# An antibody loop along the edge of a DUF3194 protein

A phenylalanine on a helix, next to a β-strand and a run of loose loop, marked this site on a DUF3194 domain-containing protein from the TACK group. The binder was an antibody Fv, with each chain numbered sequentially. All structures and binding outcomes here were predicted by computation, and none was measured.

Target: METVEDIGLPELTSEQIEELCSVAEEAARKHVLSKVSPKRIESLNISVETEGTKPVTITVDVEVSLSPIMKNFNVEKLADEAVKEAFSSVEKYLRELKCQSEK

Starting Fv: VH: QVQLVESGGGVVQPGRSLRLSCAASGFTFSRYDMHWVRQAPGKGLEWVAVMSSYDGKTDYVDSVKGRFTISRDNSKNTLYLQMNRLRAEDTAVYYCARQTPETLLIDYLFYVSYIDVWGQGTTVTVSS VL: DIQMTQSPSSLSASVGDRVTITCRASQGISYYLGWYQQKPGKAPKRLIYAALALASGVPSRFSGSGSGTEFTLTISSVQPEDFVTYYCLQQDSTPYTFGGGTKVEIK

The two are predicted to dock like this:
Amino acid sequence: METVEDIGLPELTSEQIEELCSVAEEAARKHVLSKVSPKRIESLNISVETEGTKPVTITVDVEVSLSPIMKNFNVEKLADEAVKEAFSSVEKYLRELKCQSEK
Amino acid sequence: QVQLVESGGGVVQPGRSLRLSCAASGFTFSRYDMHWVRQAPGKGLEWVAVMSSYDGKTDYVDSVKGRFTISRDNSKNTLYLQMNRLRAEDTAVYYCARQTPETLLIDYLFYVSYIDVWGQGTTVTVSS
Amino acid sequence: DIQMTQSPSSLSASVGDRVTITCRASQGISYYLGWYQQKPGKAPKRLIYAALALASGVPSRFSGSGSGTEFTLTISSVQPEDFVTYYCLQQDSTPYTFGGGTKVEIK
Repeated sequence: METVEDIGLPELTSEQIEELCSVAEEAARKHVLSKVSPKRIESLNISVETEGTKPVTITVDVEVSLSPIMKNFNVEKLADEAVKEAFSSVEKYLRELKCQSEK
Repeated sequence: QVQLVESGGGVVQPGRSLRLSCAASGFTFSRYDMHWVRQAPGKGLEWVAVMSSYDGKTDYVDSVKGRFTISRDNSKNTLYLQMNRLRAEDTAVYYCARQTPETLLIDYLFYVSYIDVWGQGTTVTVSS
Repeated sequence: DIQMTQSPSSLSASVGDRVTITCRASQGISYYLGWYQQKPGKAPKRLIYAALALASGVPSRFSGSGSGTEFTLTISSVQPEDFVTYYCLQQDSTPYTFGGGTKVEIK
């Protein structure tokens, strides 16, 4: 029987949860803008939601709409990459918090 | 608000076909895996099929393989279930269900995706 | 295919009782287990996801525990609206499979 272990984070404050959401959103936005010029973006909506209080869950959604001139561009792949970048930044933030709390 | 509305149910004879529709609203339909789940009268829930949002991969419960086809039209925000060669045991309420994108449980650094929203169902009755 | 054995199939309780419902998976499914509530004539509603996480808007009297093969839904103090049917669902691998359900009845 295999279990996933609690990583030992202290309970996050509402300020830390807000900062976590900002970290996720900024990473996703940065990724999209690194791949596509702002002039080619018709809309970019990034939604970061948290739920619960032990465990806390975080969900990231990225919606991108590009200019018709970009019709050969894989928008779904871009959105997926942006979500992965957001989660990577969230993980880094959480590991840094764990390090600080263990001093 | 997130909403799923099924339609296309009815009474049909064994061996006939029926196509169910599920109209989605309030979310970016193309980003979500979608499921069909059914419930025979007086019985428990049975998962029927899934279509992945990313690559269009599908899977089915064994009892419907080769007879049912799940499909989607992202331009119409609609999920479909084509049901061919219907049998009496296919009689059920059919639910459309949405599966969340990957969600991180931060306490465990664990990623999960789960069914979070259900439609109200559409009834299929297969009888002679 | 992963079989989910849910027990009991029914139980009787009085308002305020602690209720415990269990699901056992035929193989390890880590935390990929959800709990759903279904009122008569209605669609299922999520209660618990990832075995442990309380869904938004669900009363805190509901909790989930377990991992691997054994999982528990607990209602710490059952209320009149809780006398309905509950299902577990494994989402580790397709085909996804439900437990057989537990009907919670008023004593």

The heavy CDR-H3 loop made most of the contacts. Heavy L104 and I106 paired backbones with target I58 and V56, while their side chains lay against target residues including F87, L20 and L94. Heavy R31 formed salt bridges with target D61 and D80. Each mutant was built on the best design so far, the incumbent, and compared with it.

## Heavy L104V, I106L, Y108I and L109V

Versus the incumbent, these swaps were predicted to bind far worse. No reliable pose emerged. The original residues had covered target I58, F87, L20, L94 and V4 through I7, so reshaping all four may have spoiled the loop's fit, though no single swap could be blamed.

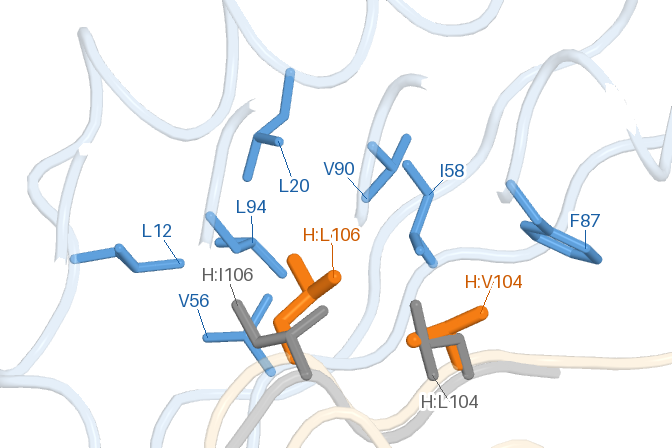
Heavy I106L and L104V near target V56, I58, F87 and L94, with old side chains gray, new ones orange and target residues blue. Only one of the repeated predictions is pictured each time, with dashes for its possible hydrogen bonds; some don't hold up in repeat predictions, and the text doesn't count them.

## Heavy I106L and D107G, light Y31L and A55L

Applied to this binder, the set was predicted to be neutral. Heavy L106 kept its backbone pairing but traded target L12 for I58. Heavy G107 escaped the like charge of target D6 and held its backbone bond to I7, while losing P55 and V56. Light L31 still touched target V4, and light L55 only grazed E51.

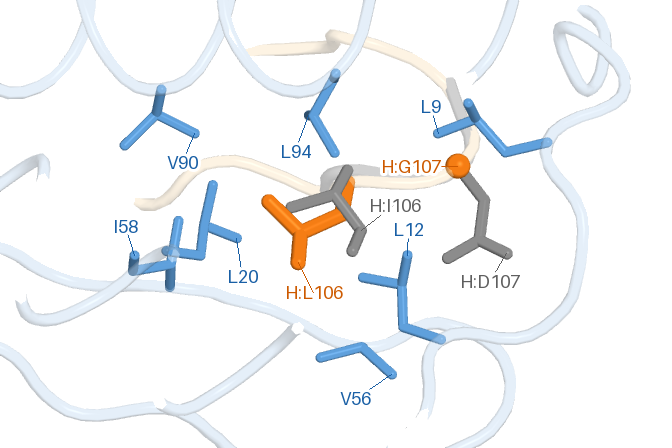
Heavy I106L and D107G near target L12, L20, V56 and I58.

## Light Y31L

For binding to the target, this swap alone was computed to be beneficial, and it was carried forward. Leucine gave up the tyrosine's hydrogen bond to the backbone of target V4 but kept the nonpolar contact. Light G68 gained a backbone bond with target E2, while heavy T28 and Y54 lost contacts. The smaller side chain perhaps let the target's N-terminus settle closer. By inference, the previous mutant's other swaps had together cancelled this gain.

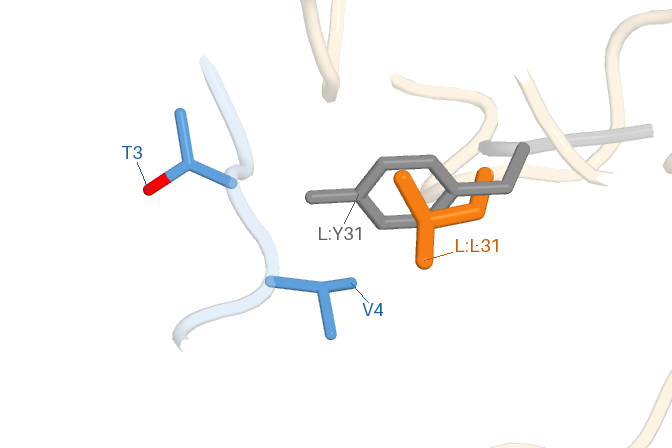
Light Y31L beside target T3 and V4.

## Heavy Y108H and light D92S

Versus the incumbent, this pair was predicted to bind about equally well. Histidine lay along target V4, E5 and D6 as tyrosine had, exchanging contact with P55 for a hydrogen bond to the D6 backbone. Light position 92 made no lasting contact in either form.

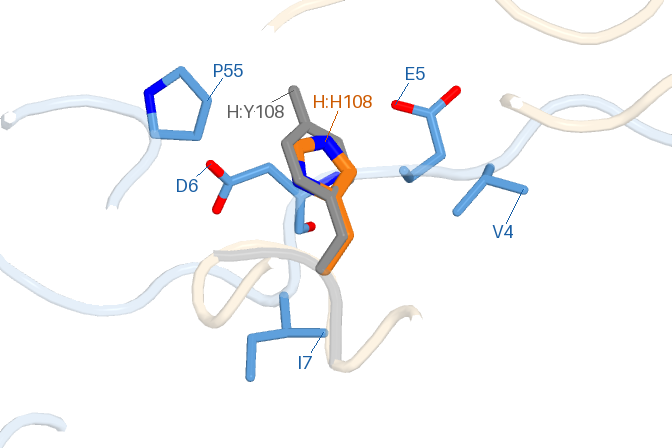
Heavy Y108H beside target V4, E5, D6 and P55.

## Heavy E102P and Y111R

In this binder, the two swaps were predicted to be neutral. Heavy R111 still rested on target F87, replaced a hydrogen bond to E91 with a salt bridge, and reached S88. Heavy P102, like the glutamate, only brushed F87. The added polar bonds brought no evident net gain.

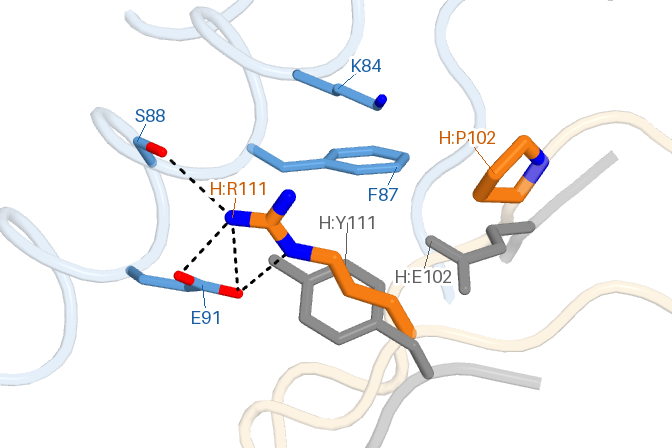
Heavy Y111R and E102P near target F87, S88 and E91.

## Heavy Y32R, T100H, Y108H and Y111R

For target binding, this combination was modelled as beneficial, and all four swaps joined the incumbent. Heavy H100 touched target T59, where threonine had made no stable contact. Heavy R111 again engaged F87, S88 and E91, and H108 covered V4 through D6. Heavy R32 had no steady partner, although positive charge plausibly suited this acidic surface. Y108H and Y111R had each appeared in a neutral mutant, but no swap was isolated, so the credit belonged to the group.

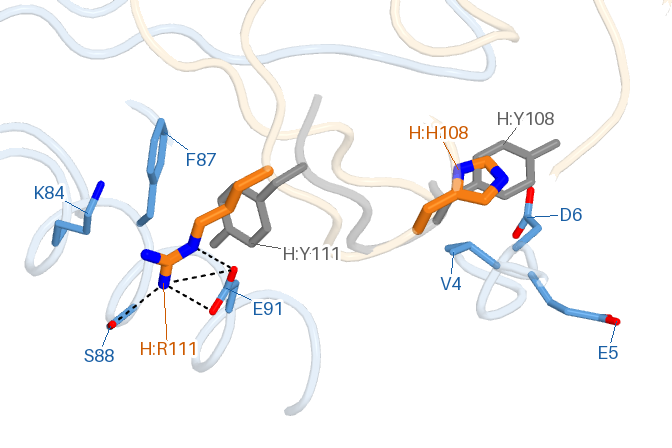
Heavy Y108H and Y111R near target V4, D6, F87 and E91.

## Heavy S53I, L104F and I106V, light L31I

Against the incumbent, this mutant was predicted to bind worse. The backbone pairing survived, but heavy F104 lost side-chain contact with target I58 and the shorter V106 no longer reached L12. Heavy I53 made no lasting contact, light I31 stayed on target V4, and heavy R111 lost its salt bridge to E91. A poorer fit in the hydrophobic patch was one plausible cause.

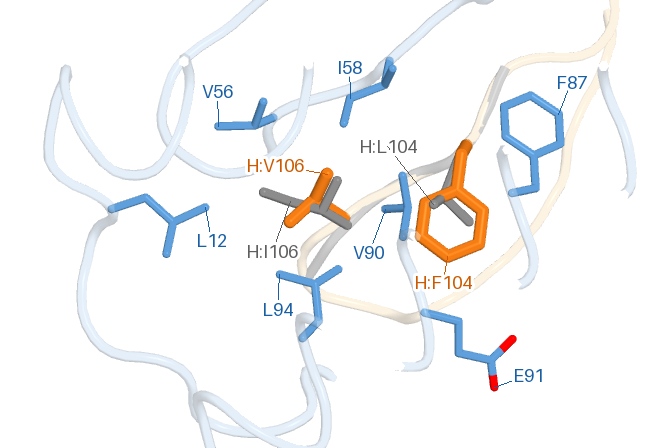
Heavy I106V and L104F near target L12, I58, F87 and L94.

## Heavy S30L and S53D, light S30N and S56F

Applied to the incumbent, these swaps were expected to be neutral. Heavy L30 and light N30 made fuller contact with target E76 and V4 respectively, and light F56 kept a backbone bond to E51. However, heavy D53 sat near the like charge of target D80, and light S67 let go of T3 and V4. Gains and losses may have balanced.

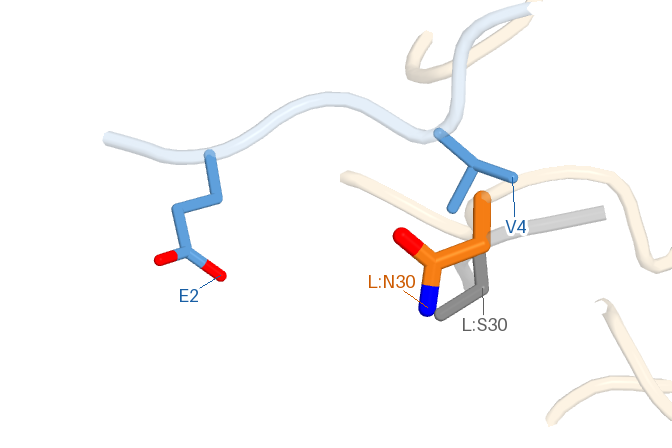
Light S30N beside target E2 and V4.

## Heavy T28R and E102N

For binding, this pair was predicted to be neutral. Heavy R28 leaned on target E63 without forming a salt bridge, and the threonine's hydrogen bond disappeared. Heavy N102 stayed on target F87 but gave up the salt bridge that glutamate made with K84 in this incumbent, suggesting that the bridge was dispensable.

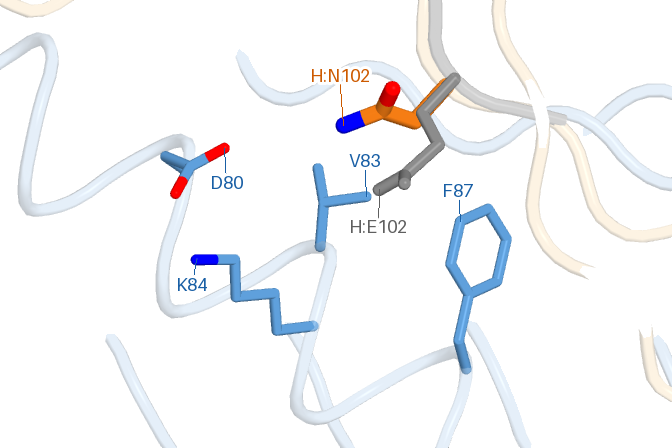
Heavy E102N near target K84 and F87.

## Heavy L109I

Versus the incumbent, L109I was computed to bind about equally well. Isoleucine met the same target residues as leucine: I7, E91, L94 and R95. This partly polar surface seemed indifferent to where the side chain branched.

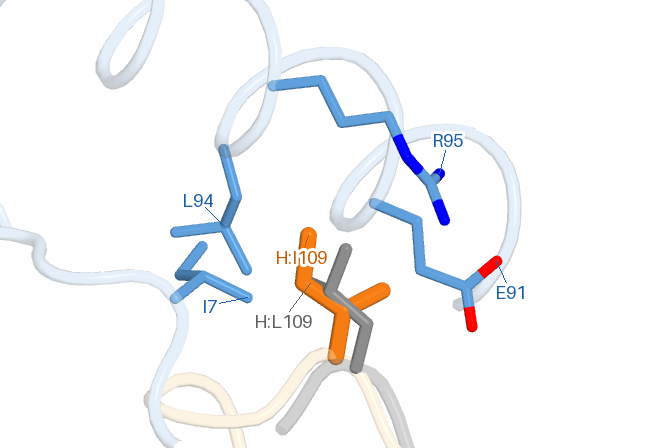
Heavy L109I among target I7, E91, L94 and R95.

## Heavy D107E, L109D and F110V, light Y49A

Applied to this binder, the four swaps were predicted to be neutral. Heavy E107 retained its bonds to the backbones of target I7 and V56, shedding both the K54 salt bridge and the close approach to D6. Heavy D109 faced the like charge of target E91, heavy V110 scarcely reached V4, and light A49 lost the tyrosine's bonds to E51 and T57. The contacts did not explain why so many losses cost so little.

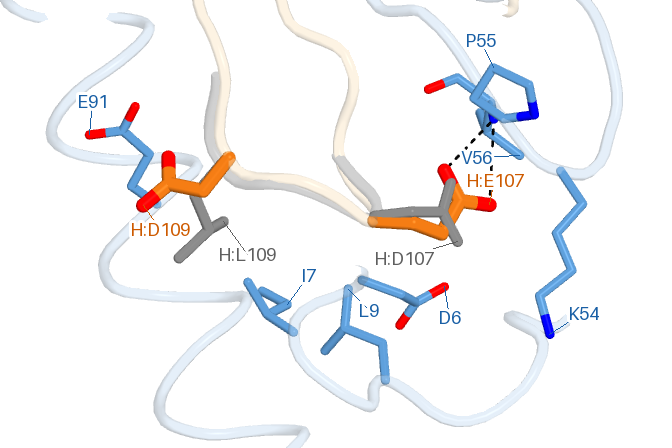
Heavy D107E and L109D near target D6, I7, K54 and E91.

## Heavy T28R, H108G and R111P, light A53N

For binding to the target, this set was predicted to be strongly detrimental. Heavy P111 lost the arginine's hold on target F87, S88 and E91, G108 only skimmed V4 and E5, and heavy R31 lost its bridge to D61. Heavy R28 repeated its earlier contact with E63, and light N53 remained marginal. Glycine loosens a backbone and proline constrains it, so the two CDR-H3 swaps were the likeliest suspects, although neither was tested alone.

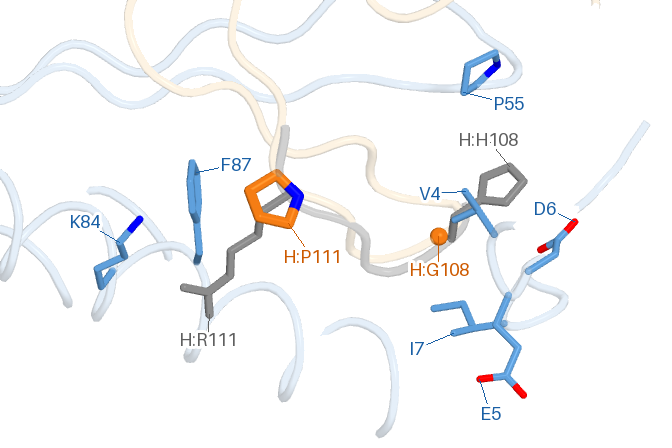
Heavy H108G and R111P near target V4, E5 and F87.

## Heavy H108N

Compared with the incumbent, H108N was predicted to bind about as well. Asparagine made only glancing contacts with target V4 through I7 and P55, where histidine had lain firmly on V4 through D6. A ring at this position therefore appeared unnecessary.

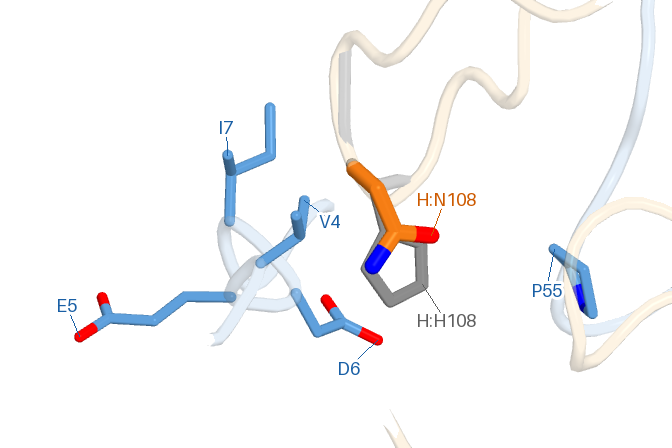
Heavy H108N beside target V4, E5, D6, I7 and P55.

## Heavy Y54S and E102A

Applied to the incumbent, this pair was predicted to be beneficial, and both swaps were kept. Where tyrosine had rested on target K77 and D80, heavy S54 touched E76 and hydrogen-bonded to D80 and, through its backbone, to N74. Heavy A102 surrendered the K84 bridge, stayed on F87 and added a backbone bond with target V60, extending the strand pairing. Heavy R31 and R32 gained salt bridges to target D80 and D61 respectively. The smaller side chains may have allowed a closer approach, but their contributions were not separated.

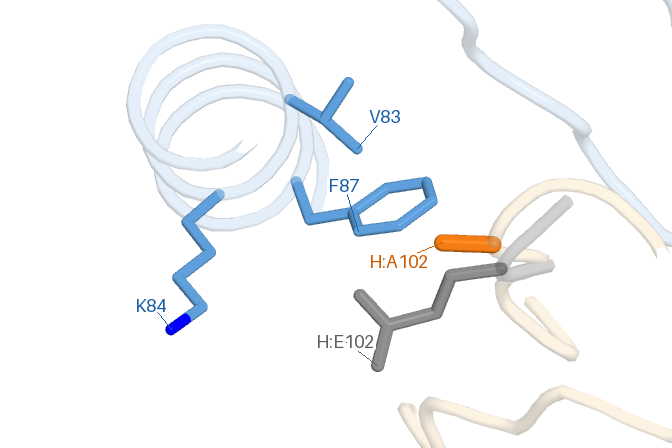
Heavy E102A near target V83, K84 and F87.

## Heavy S30H

For target binding, S30H was modelled as neutral. Histidine preserved the serine's hydrogen bond to target E76 and added some packing against it, apparently too little to matter.

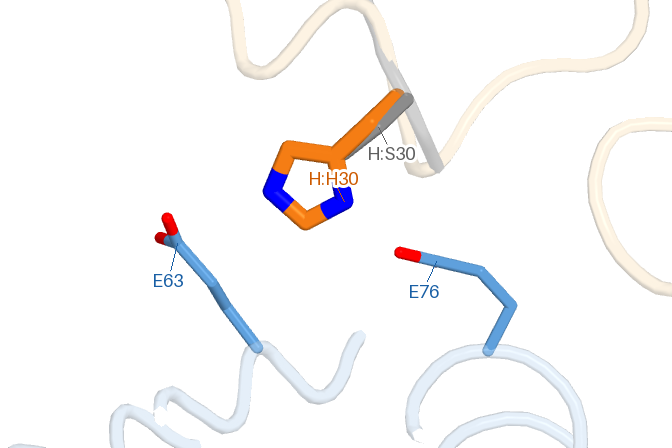
Heavy S30H near target E63 and E76.

## Heavy L109F

Versus the incumbent, L109F was predicted to bind about equally well. The ring met target I7, E91, L94 and R95, as leucine had. Extra bulk was accommodated without reaching a new partner.

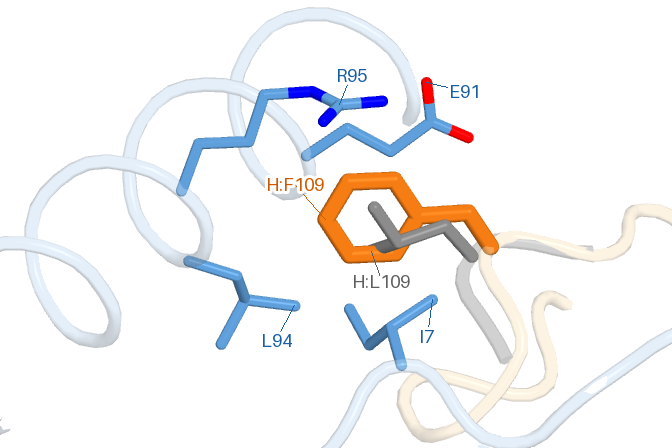
Heavy L109F among target I7, E91, L94 and R95.

## Heavy L109I revisited

Applied to the updated incumbent, L109I was again predicted to be neutral. Its target neighbours were unchanged, and a new hydrogen bond from heavy R31 to the backbone of target E76 made no evident difference.

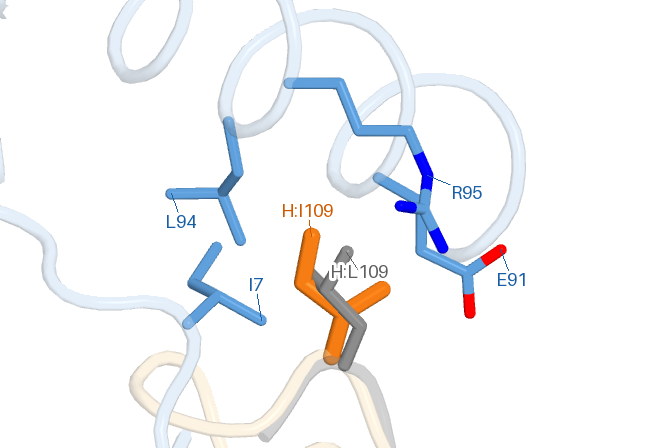
Heavy L109I beside target I7, E91, L94 and R95.

## What the target wanted

The best design carried light Y31L and heavy Y32R, Y54S, T100H, E102A, Y108H and Y111R. It was predicted to bind far better than the starting Fv, with a confidently modelled interface.

Final Fv: VH: QVQLVESGGGVVQPGRSLRLSCAASGFTFSRRDMHWVRQAPGKGLEWVAVMSSSDGKTDYVDSVKGRFTISRDNSKNTLYLQMNRLRAEDTAVYYCARQHPATLLIDHLFRVSYIDVWGQGTTVTVSS VL: DIQMTQSPSSLSASVGDRVTITCRASQGISLYLGWYQQKPGKAPKRLIYAALALASGVPSRFSGSGSGTEFTLTISSVQPEDFVTYYCLQQDSTPYTFGGGTKVEIK

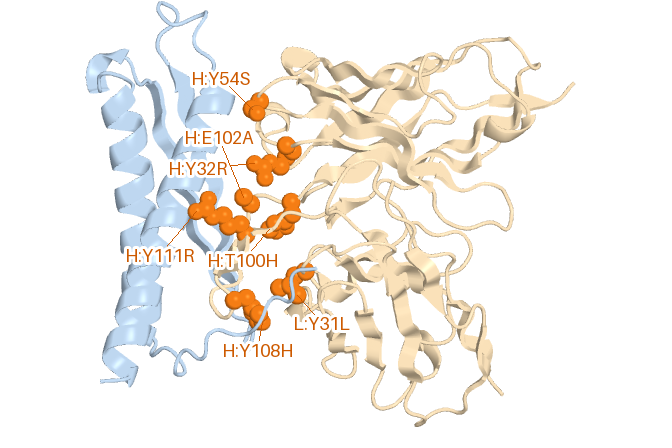
The final complex, with the target pale blue, the binder pale orange and the changed side chains as orange spheres.

The predictions favored a CDR-H3 that paired with the target's strand, using the backbones of heavy 102, 104 and 106 against target V60, I58 and V56. Leucine at heavy 104 and isoleucine at 106 covered the hydrophobic patch of L12, L20, I58, F87 and L94, although leucine at 106 was tolerated in one combination.

Around this core, the favored design set arginines at heavy 31, 32 and 111 against target D61, E76, D80 and E91. It had small residues at heavy 54 and 102, histidine at heavy 100 against T59, and leucine at light 31 against V4. Of the seven retained swaps, only that leucine showed a predicted benefit on its own. Heavy 30, 108 and 109 accepted several side chains.

The predictions argued against changing heavy 104 and 106 together, and against combining glycine at 108 with proline at 111, though both warnings came from mutants with other swaps. An added peripheral contact was seldom enough to improve predicted binding.